# Editing an antibody Fv against an acyl carrier protein

The target was an acyl carrier protein from Actinomycetes, possibly a single domain of it: MNAIEDRLAHLLTTRFGLTTGDLHRDATFADLEIDSISLVELAVISESEFGVALGEDEFTKDHTLRTAAELLAGKGARV

The starting binder was an antibody Fv: VH: EVQLQESGAELMKPGASVKISCKATGYTSTNKEMEWIKQRPGHSLEWIGEIDIESGDTYYNEKVKGKVTFTADASSNTAYMQLSSLTSEDSAVYYCARIQNGNFYWGQGTTLTVSS VL: DIELTQSPATLSVTPGDSVSLSCRASQSVGKILHWYQQKSHESPRLLIKYRNRLVSGIPSRFSGSGSGTDFTLSINSVETEDFGVYFCQQTQGRPWTFGGGTKLDIK

Backbone model:
Amino acid sequence: MNAIEDRLAHLLTTRFGLTTGDLHRDATFADLEIDSISLVELAVISESEFGVALGEDEFTKDHTLRTAAELLAGKGARV
Amino acid sequence: EVQLQESGAELMKPGASVKISCKATGYTSTNKEMEWIKQRPGHSLEWIGEIDIESGDTYYNEKVKGKVTFTADASSNTAYMQLSSLTSEDSAVYYCARIQNGNFYWGQGTTLTVSS
Amino acid sequence: DIELTQSPATLSVTPGDSVSLSCRASQSVGKILHWYQQKSHESPRLLIKYRNRLVSGIPSRFSGSGSGTDFTLSINSVETEDFGVYFCQQTQGRPWTFGGGTKLDIK
């Protein structure tokens, strides 16, 4: 996983109660059983953590760690 | 949708080398990992390893070190697997596979027959 | 290596029966376990991903459950097209591994 993916995974494990054994970079957030409220919270936290403008609806259940990281990188996120 | 097209069946003699290809089409994502899986007749599936088509980085199952070499051509989105010093134990169907956007894609399989 | 043990090796049933196939991992794989169907001379077909996520286009009579080390594939009311071999696969850790398979046969 790349550095942005690692930070997202860290947020999911430390802030959202997932374990590392439940994560895979190409599983969708739906596959990981992450609900809509948690995705909104992840977007809010990610905006602060990565210093990017991120709408609350920009992370969807069809995103993966990989594609969410690509979205953040496309908005200028750095680690 | 991603489709994986493998090269055709091969009939080889012991001691030869063979190179099997897997071309991905319908691509819409930056995921570049390609997996290789072996299945001998009447046996289960065995993961051989993976290659990142863009970087060329490889990971091999320890059981196949020295037998298998992965290469790739990023411009054509094609992965290759070379098997060397063929024996009858190498007779199998070889699949390429990939996970992309939560979906799993498999090639149609390449049958390799090694006979004297 | 994470070993996956499938049971039973062969299961003979009549169309219309409901069945459960077991896959046990030698160590925890969390939710990262997948189920395939393979018919003679065909590529494996993914049925269930991430323990319980039904793949698009797969009939709803298939379902999956479990986590950690114990996983089950269930087929409610087996149909004739369901006969074949079923494999579980983990992708939690390298090397990726497959179970030995369960053959679903017509009684």

Numbering runs sequentially along each chain. H: and L: mark the binder's heavy and light chains, and unprefixed residues belong to the target. Every structure and outcome here came from computational prediction, not from laboratory measurement.

The site covered the helix and loop residues from Thr20 to Glu33, plus a neighbouring patch around Arg66 and Glu70. The light chain faced His24 and the acidic Asp22, Asp31 and Glu33, while the heavy chain faced Arg25, Asp26, Arg66 and Glu70.

## H:p.Glu33Thr and L:p.Arg51Asp

The complex bearing these edits was predicted to be looser than the starting one. H:Glu33 had formed salt bridges with Arg25 and Arg66, and L:Arg51 with the target's Glu33. The candidate could not be placed reliably, perhaps because threonine lacks the charge and aspartate would repel Glu33.

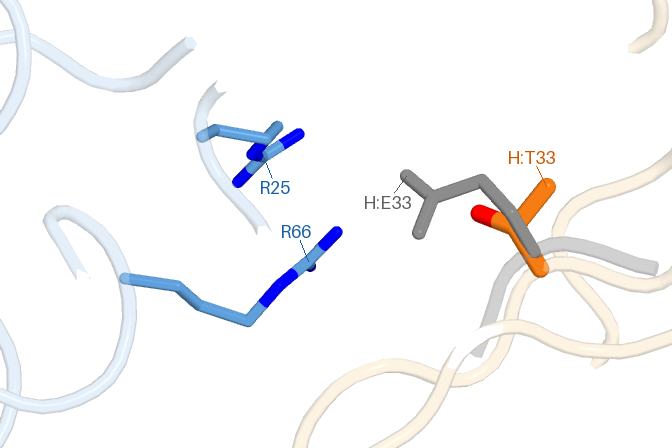
H:p.Glu33Thr overlaid on the earlier pose near Arg25 and Arg66, with the old side chain gray, the new one orange and target residues blue. Dashes in these pictures mark polar contacts in a single prediction; the description keeps to bonds found in a majority of the models.

## L:p.Ile32Tyr and L:p.Arg53Lys

Per the model, this pair probably impaired recognition. L:Ile32 had rested against Asp22 and His24, while L:Arg53 touched Ala30 and paired with Asp31. Tyrosine adds bulk, and lysine keeps the charge but offers fewer hydrogen-bond donors. With the new pose uncertain, neither could be singled out.

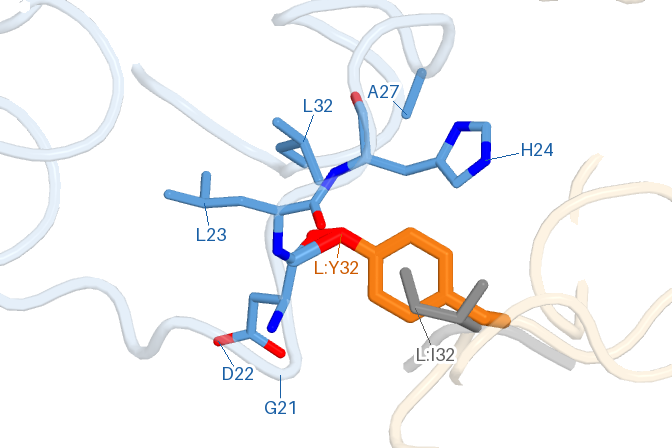
L:p.Ile32Tyr near Asp22 and His24.

## H:p.Gly102Ala and L:p.Lys31Arg

The predicted effect on binding was negative. H:Gly102 had made a backbone-to-backbone hydrogen bond with Asp26, and L:Lys31 had touched Asp22 and paired with Glu33. No dependable pose emerged, and the old contacts did not explain why such conservative edits lost ground.

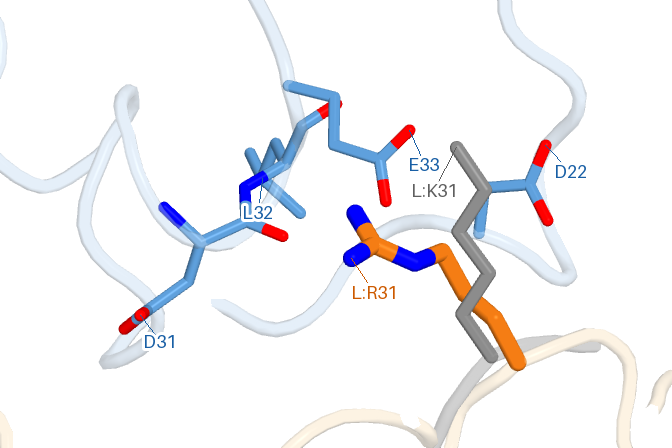
L:p.Lys31Arg overlaid on the earlier pose near Asp22 and Glu33.

## H:p.Asn101Ser and L:p.Arg53Tyr

The modelled binding verdict was that this candidate had worsened. H:Asn101 had only grazed Asp26, Thr28, Thr64 and Thr67, whereas L:Arg53 had a salt bridge to Asp31. Tyrosine cannot supply that charge, which may be why the pose became uncertain.

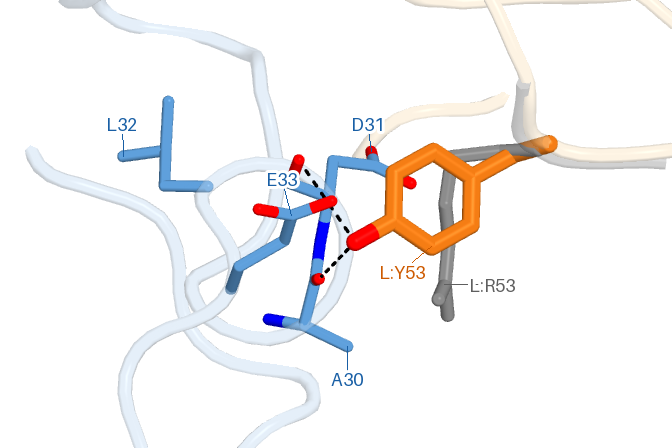
L:p.Arg53Tyr near Ala30 and Asp31.

## H:p.Glu33Leu and L:p.Tyr50Trp

These edits likely gave a looser predicted complex, with no trustworthy pose. Leucine removed the charge that H:Glu33 had offered Arg25 and Arg66. L:Tyr50 had nestled against His24, Ala27 and Asp31, where tryptophan's larger ring may have fitted poorly.

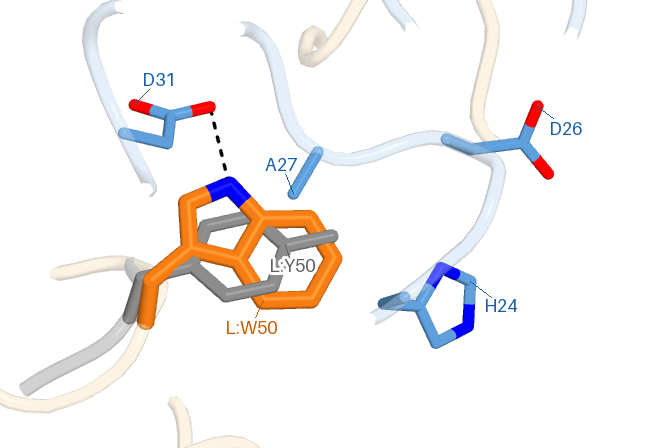
L:p.Tyr50Trp near His24, Ala27 and Asp31.

## L:p.Tyr50His and L:p.Asn52Arg

In the model, recognition probably suffered. Histidine offered a smaller ring than L:Tyr50 to His24, Ala27 and Asp31. L:Asn52 had just brushed Glu33, and although arginine could in principle pair with that acid, the prediction was too uncertain to show it.

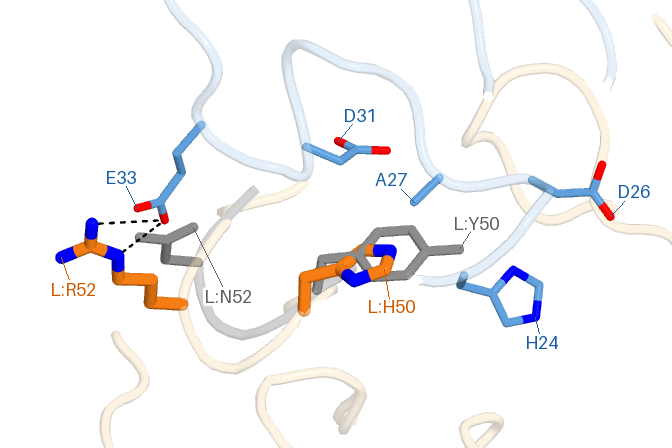
L:p.Tyr50His and L:p.Asn52Arg near His24, Ala27, Asp31 and Glu33.

## H:p.Asn31Gln and L:p.Arg51Tyr

The computed effect on binding was unfavorable, and the placement was unresolved. H:Asn31 had hydrogen-bonded to Asp26 and leaned on Arg66. Glutamine's extra carbon may have misplaced the amide, while tyrosine could not replace the L:Arg51 salt bridge to Glu33.

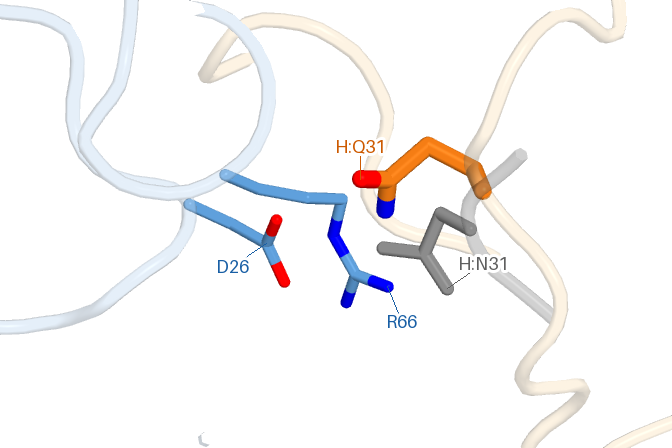
H:p.Asn31Gln near Asp26 and Arg66.

## L:p.Arg51Asn and L:p.Trp96Arg

The verdict on predicted binding was a decline, without a settled pose. Asparagine removed the charge that had paired with Glu33. L:Trp96 had scarcely reached His24, but tryptophan here often helps the antibody chains pack together, so its loss could have acted indirectly.

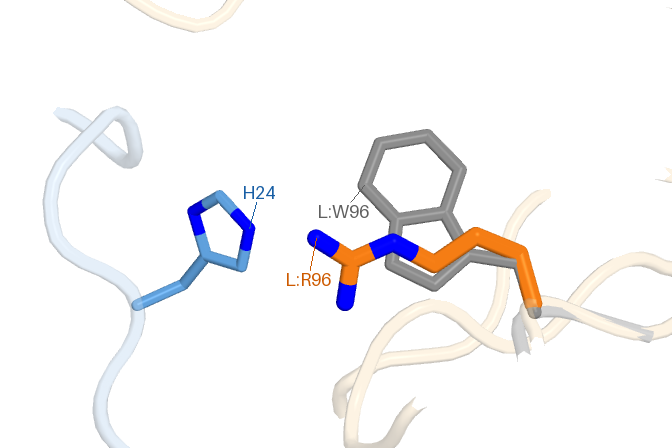
L:p.Trp96Arg overlaid on the earlier pose near His24.

## L:p.Lys31Arg and L:p.Tyr50Arg

This complex was expected to be looser than with the best design so far. Arginine preserved the charge of L:Lys31 beside Asp22 and Glu33, but replaced the L:Tyr50 ring against His24, Ala27 and Asp31. The unreliable pose suggested that adding positive charge near acids was not enough.

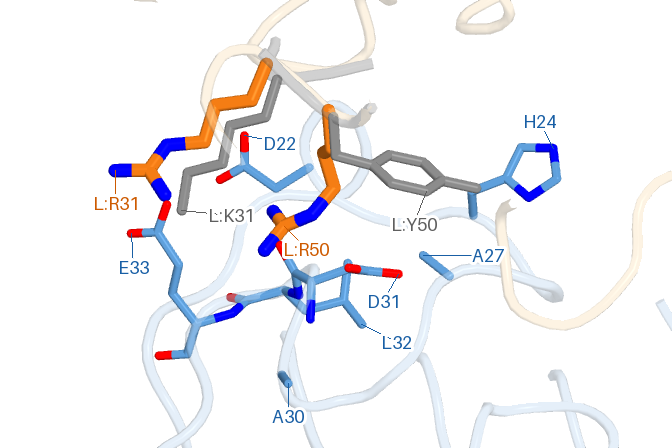
L:p.Tyr50Arg and L:p.Lys31Arg overlaid on the earlier pose near Asp22, His24, Asp31 and Glu33.

## H:p.Glu33Ser and L:p.Lys49Asn

According to the model, these edits probably weakened recognition, leaving the docking unclear. Both neutralized salt-bridge partners: H:Glu33 for Arg25 and Arg66, and the framework residue L:Lys49 for Asp31. Any relief of repulsion between H:Glu33 and nearby Asp26 apparently did not compensate.

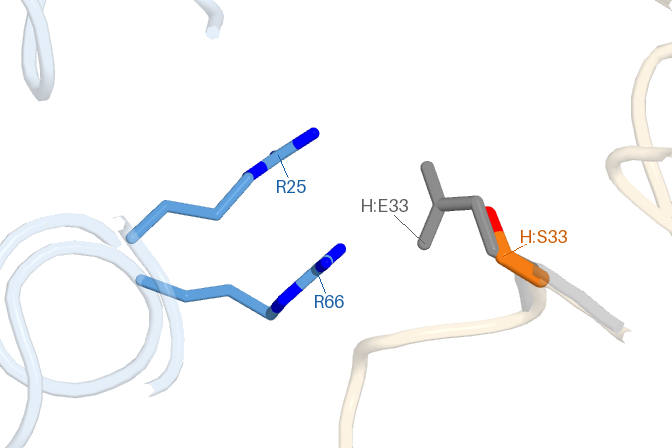
H:p.Glu33Ser overlaid on the earlier pose near Arg25 and Arg66.

## H:p.Thr30His and H:p.Ile99His

The expected effect on binding was negative. H:Thr30 had lain against Glu70, and H:Ile99 against Asp26. Imidazole rings may have fitted less well than these branched side chains, though no credible pose was available to check. The start remained the best design so far.

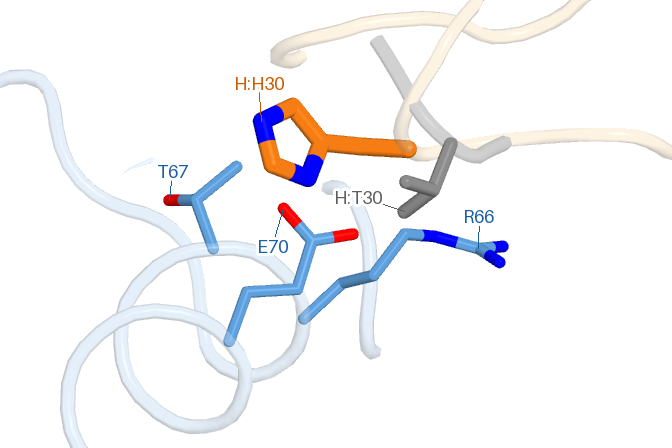
H:p.Thr30His overlaid on the earlier pose near Arg66 and Glu70.

## H:p.Lys32Tyr and H:p.Asn101Asp

The modelled verdict was improved binding, and both edits were carried forward. H:Lys32 had hardly touched Arg66, whereas tyrosine packed against it, plausibly helped by removing a like charge. H:Asp101 kept asparagine's glancing contacts.

Nearby, H:Asn31 traded its Asp26 hydrogen bond and Arg66 packing for a backbone hydrogen bond to Arg66, and H:Thr30 left Glu70. Neither edit was tested alone.

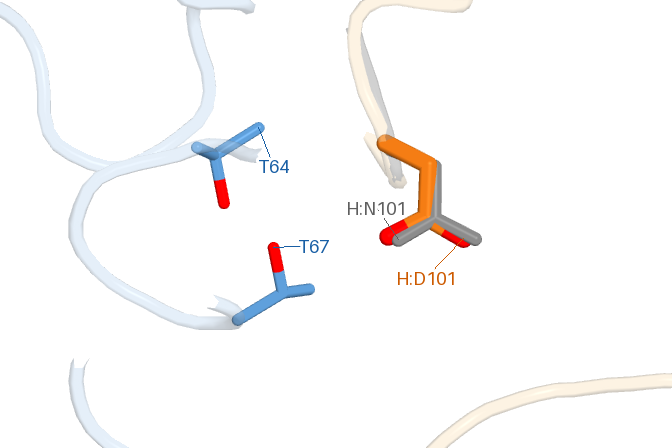
H:p.Asn101Asp near Thr64 and Thr67.

## L:p.Ile32Val and L:p.Thr91Asn

The predicted complex was likely far tighter, making this the best design so far. The smaller L:Val32 still packed against Asp22 and His24. L:Asn91 hydrogen-bonded to His24, which threonine had only skimmed. Either edit might have helped the light chain settle around that ring.

The heavy-chain contacts shifted too. H:Thr30 returned to Glu70 with a hydrogen bond, and H:Asn31 bonded to Arg66 through its side chain instead of its backbone. H:Tyr32 lost its Arg66 packing, and H:Gly102 its bond to Asp26.

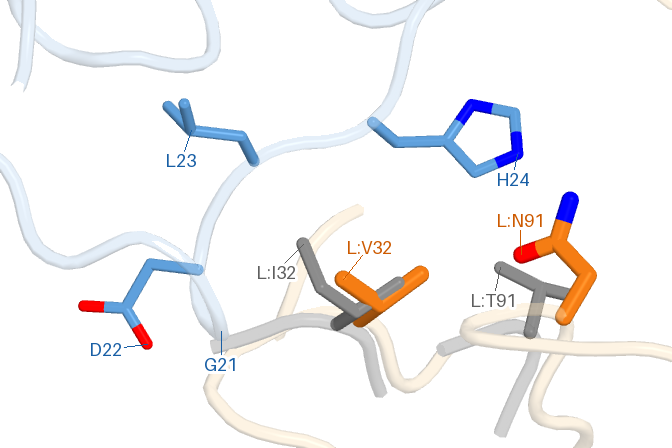
L:p.Ile32Val and L:p.Thr91Asn near Asp22 and His24.

## L:p.Arg53Lys and L:p.Asn91Leu

Per the model, this pair probably impaired recognition severely, and it was dropped. L:Arg53 had been hydrogen-bonding to the Ala30 backbone as well as pairing with Asp31, a double role that lysine may fill poorly. Leucine replaced the L:Asn91 hydrogen bond to His24 with hydrophobic bulk that might not have fitted. No firm pose remained to separate these possibilities.

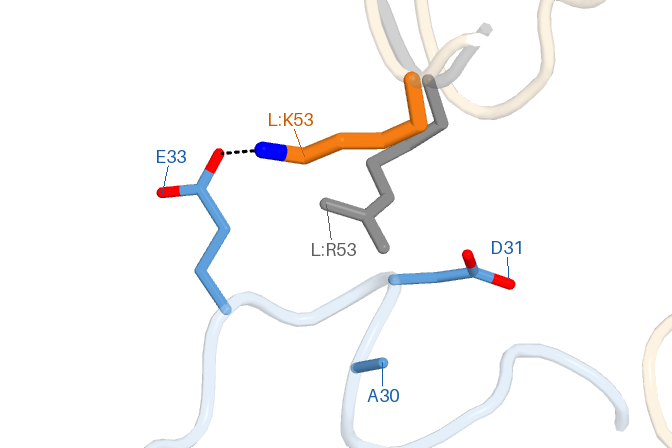
L:p.Arg53Lys near Ala30, Asp31 and Glu33.

## H:p.Ser55Asp and L:p.Asn91Pro

The computed effect on binding was positive, and both edits joined the best design so far. H:55 had no lasting target contact as either serine or aspartate. L:Pro91 gave up the hydrogen bond and only grazed His24, so that bond was evidently dispensable.

H:Tyr32 regained Arg66, and H:Asn31 switched back to a backbone bond with Arg66 while bonding to Glu70, which H:Thr30 released. Proline may have favored a useful loop shape, but the edited residues' own contacts did not explain the gain.

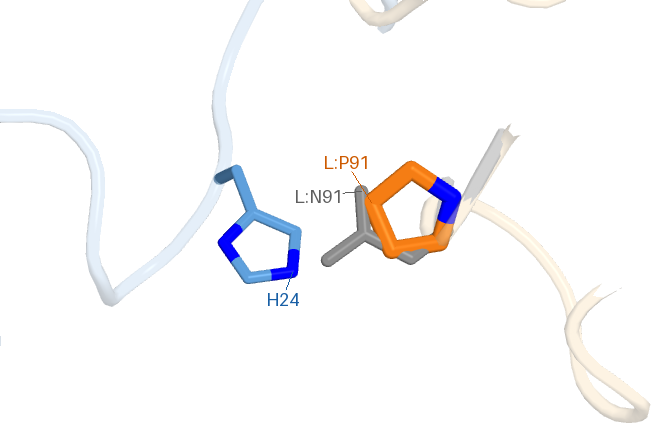
L:p.Asn91Pro near His24.

## L:p.Gly30Ser and L:p.Arg53Lys

The predicted binding verdict was a worsening, so neither edit was kept. L:Ser30 packed against Gly21 and Asp22, which glycine had barely reached. L:Lys53 still touched Asp31, but moved its salt bridge to Glu33 and lacked arginine's bond to the Ala30 backbone.

L:Lys31 exchanged its backbone hydrogen bond to Asp22 for a salt bridge, and L:Val32 lost His24. The new contacts apparently did not repay those lost.

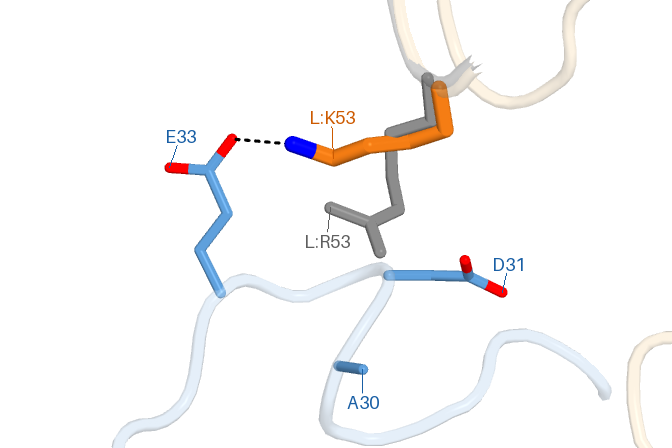
L:p.Arg53Lys near Ala30, Asp31 and Glu33.

## The final design

The best design overall carried H:p.Lys32Tyr, H:p.Ser55Asp, H:p.Asn101Asp, L:p.Ile32Val and L:p.Thr91Pro. It was predicted to bind far better than the start, with a confidently modelled interface.

Its sequence was: VH: EVQLQESGAELMKPGASVKISCKATGYTSTNYEMEWIKQRPGHSLEWIGEIDIEDGDTYYNEKVKGKVTFTADASSNTAYMQLSSLTSEDSAVYYCARIQDGNFYWGQGTTLTVSS VL: DIELTQSPATLSVTPGDSVSLSCRASQSVGKVLHWYQQKSHESPRLLIKYRNRLVSGIPSRFSGSGSGTDFTLSINSVETEDFGVYFCQQPQGRPWTFGGGTKLDIK

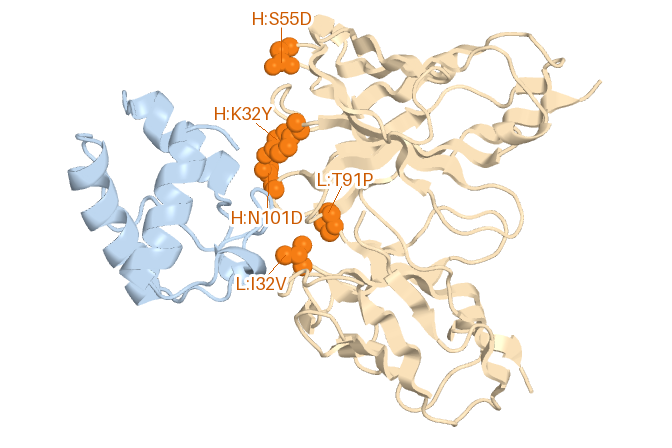
The whole final complex, with the target pale blue, the binder pale orange and side chains that differ from the start as orange spheres.

## What this target wants from a binder

Because edits came in pairs, preferences at single positions remained inferences. On the heavy chain, the predictions favored an acid at H:33 for Arg25 and Arg66, supported by aromatic H:Tyr32 against Arg66. The short amide H:Asn31 linked Arg66 and Glu70, and aliphatic H:Ile99 covered Asp26.

On the light chain, they favored positive charge at L:Lys49 and L:Arg53 for Asp31, with arginine also reaching the Ala30 backbone. L:Tyr50 supplied both a ring against Ala27 and Asp31 and a hydrogen bond to the Ala27 backbone. L:Lys31 held Asp22, compact L:Val32 met Asp22 and His24, and polar L:Gln92 bonded to the Gly21 and Leu23 backbone. Asparagine or proline suited L:91.

The predictions argued against neutralizing H:Glu33, replacing L:Tyr50, or exchanging L:Arg53 even for lysine. Every candidate that replaced L:Arg51 also lost ground, although its salt bridge was absent from the final interface. Tyrosine at L:32 and leucine at L:91 appeared only in losing pairs, so the modelling favored modest side chains around His24.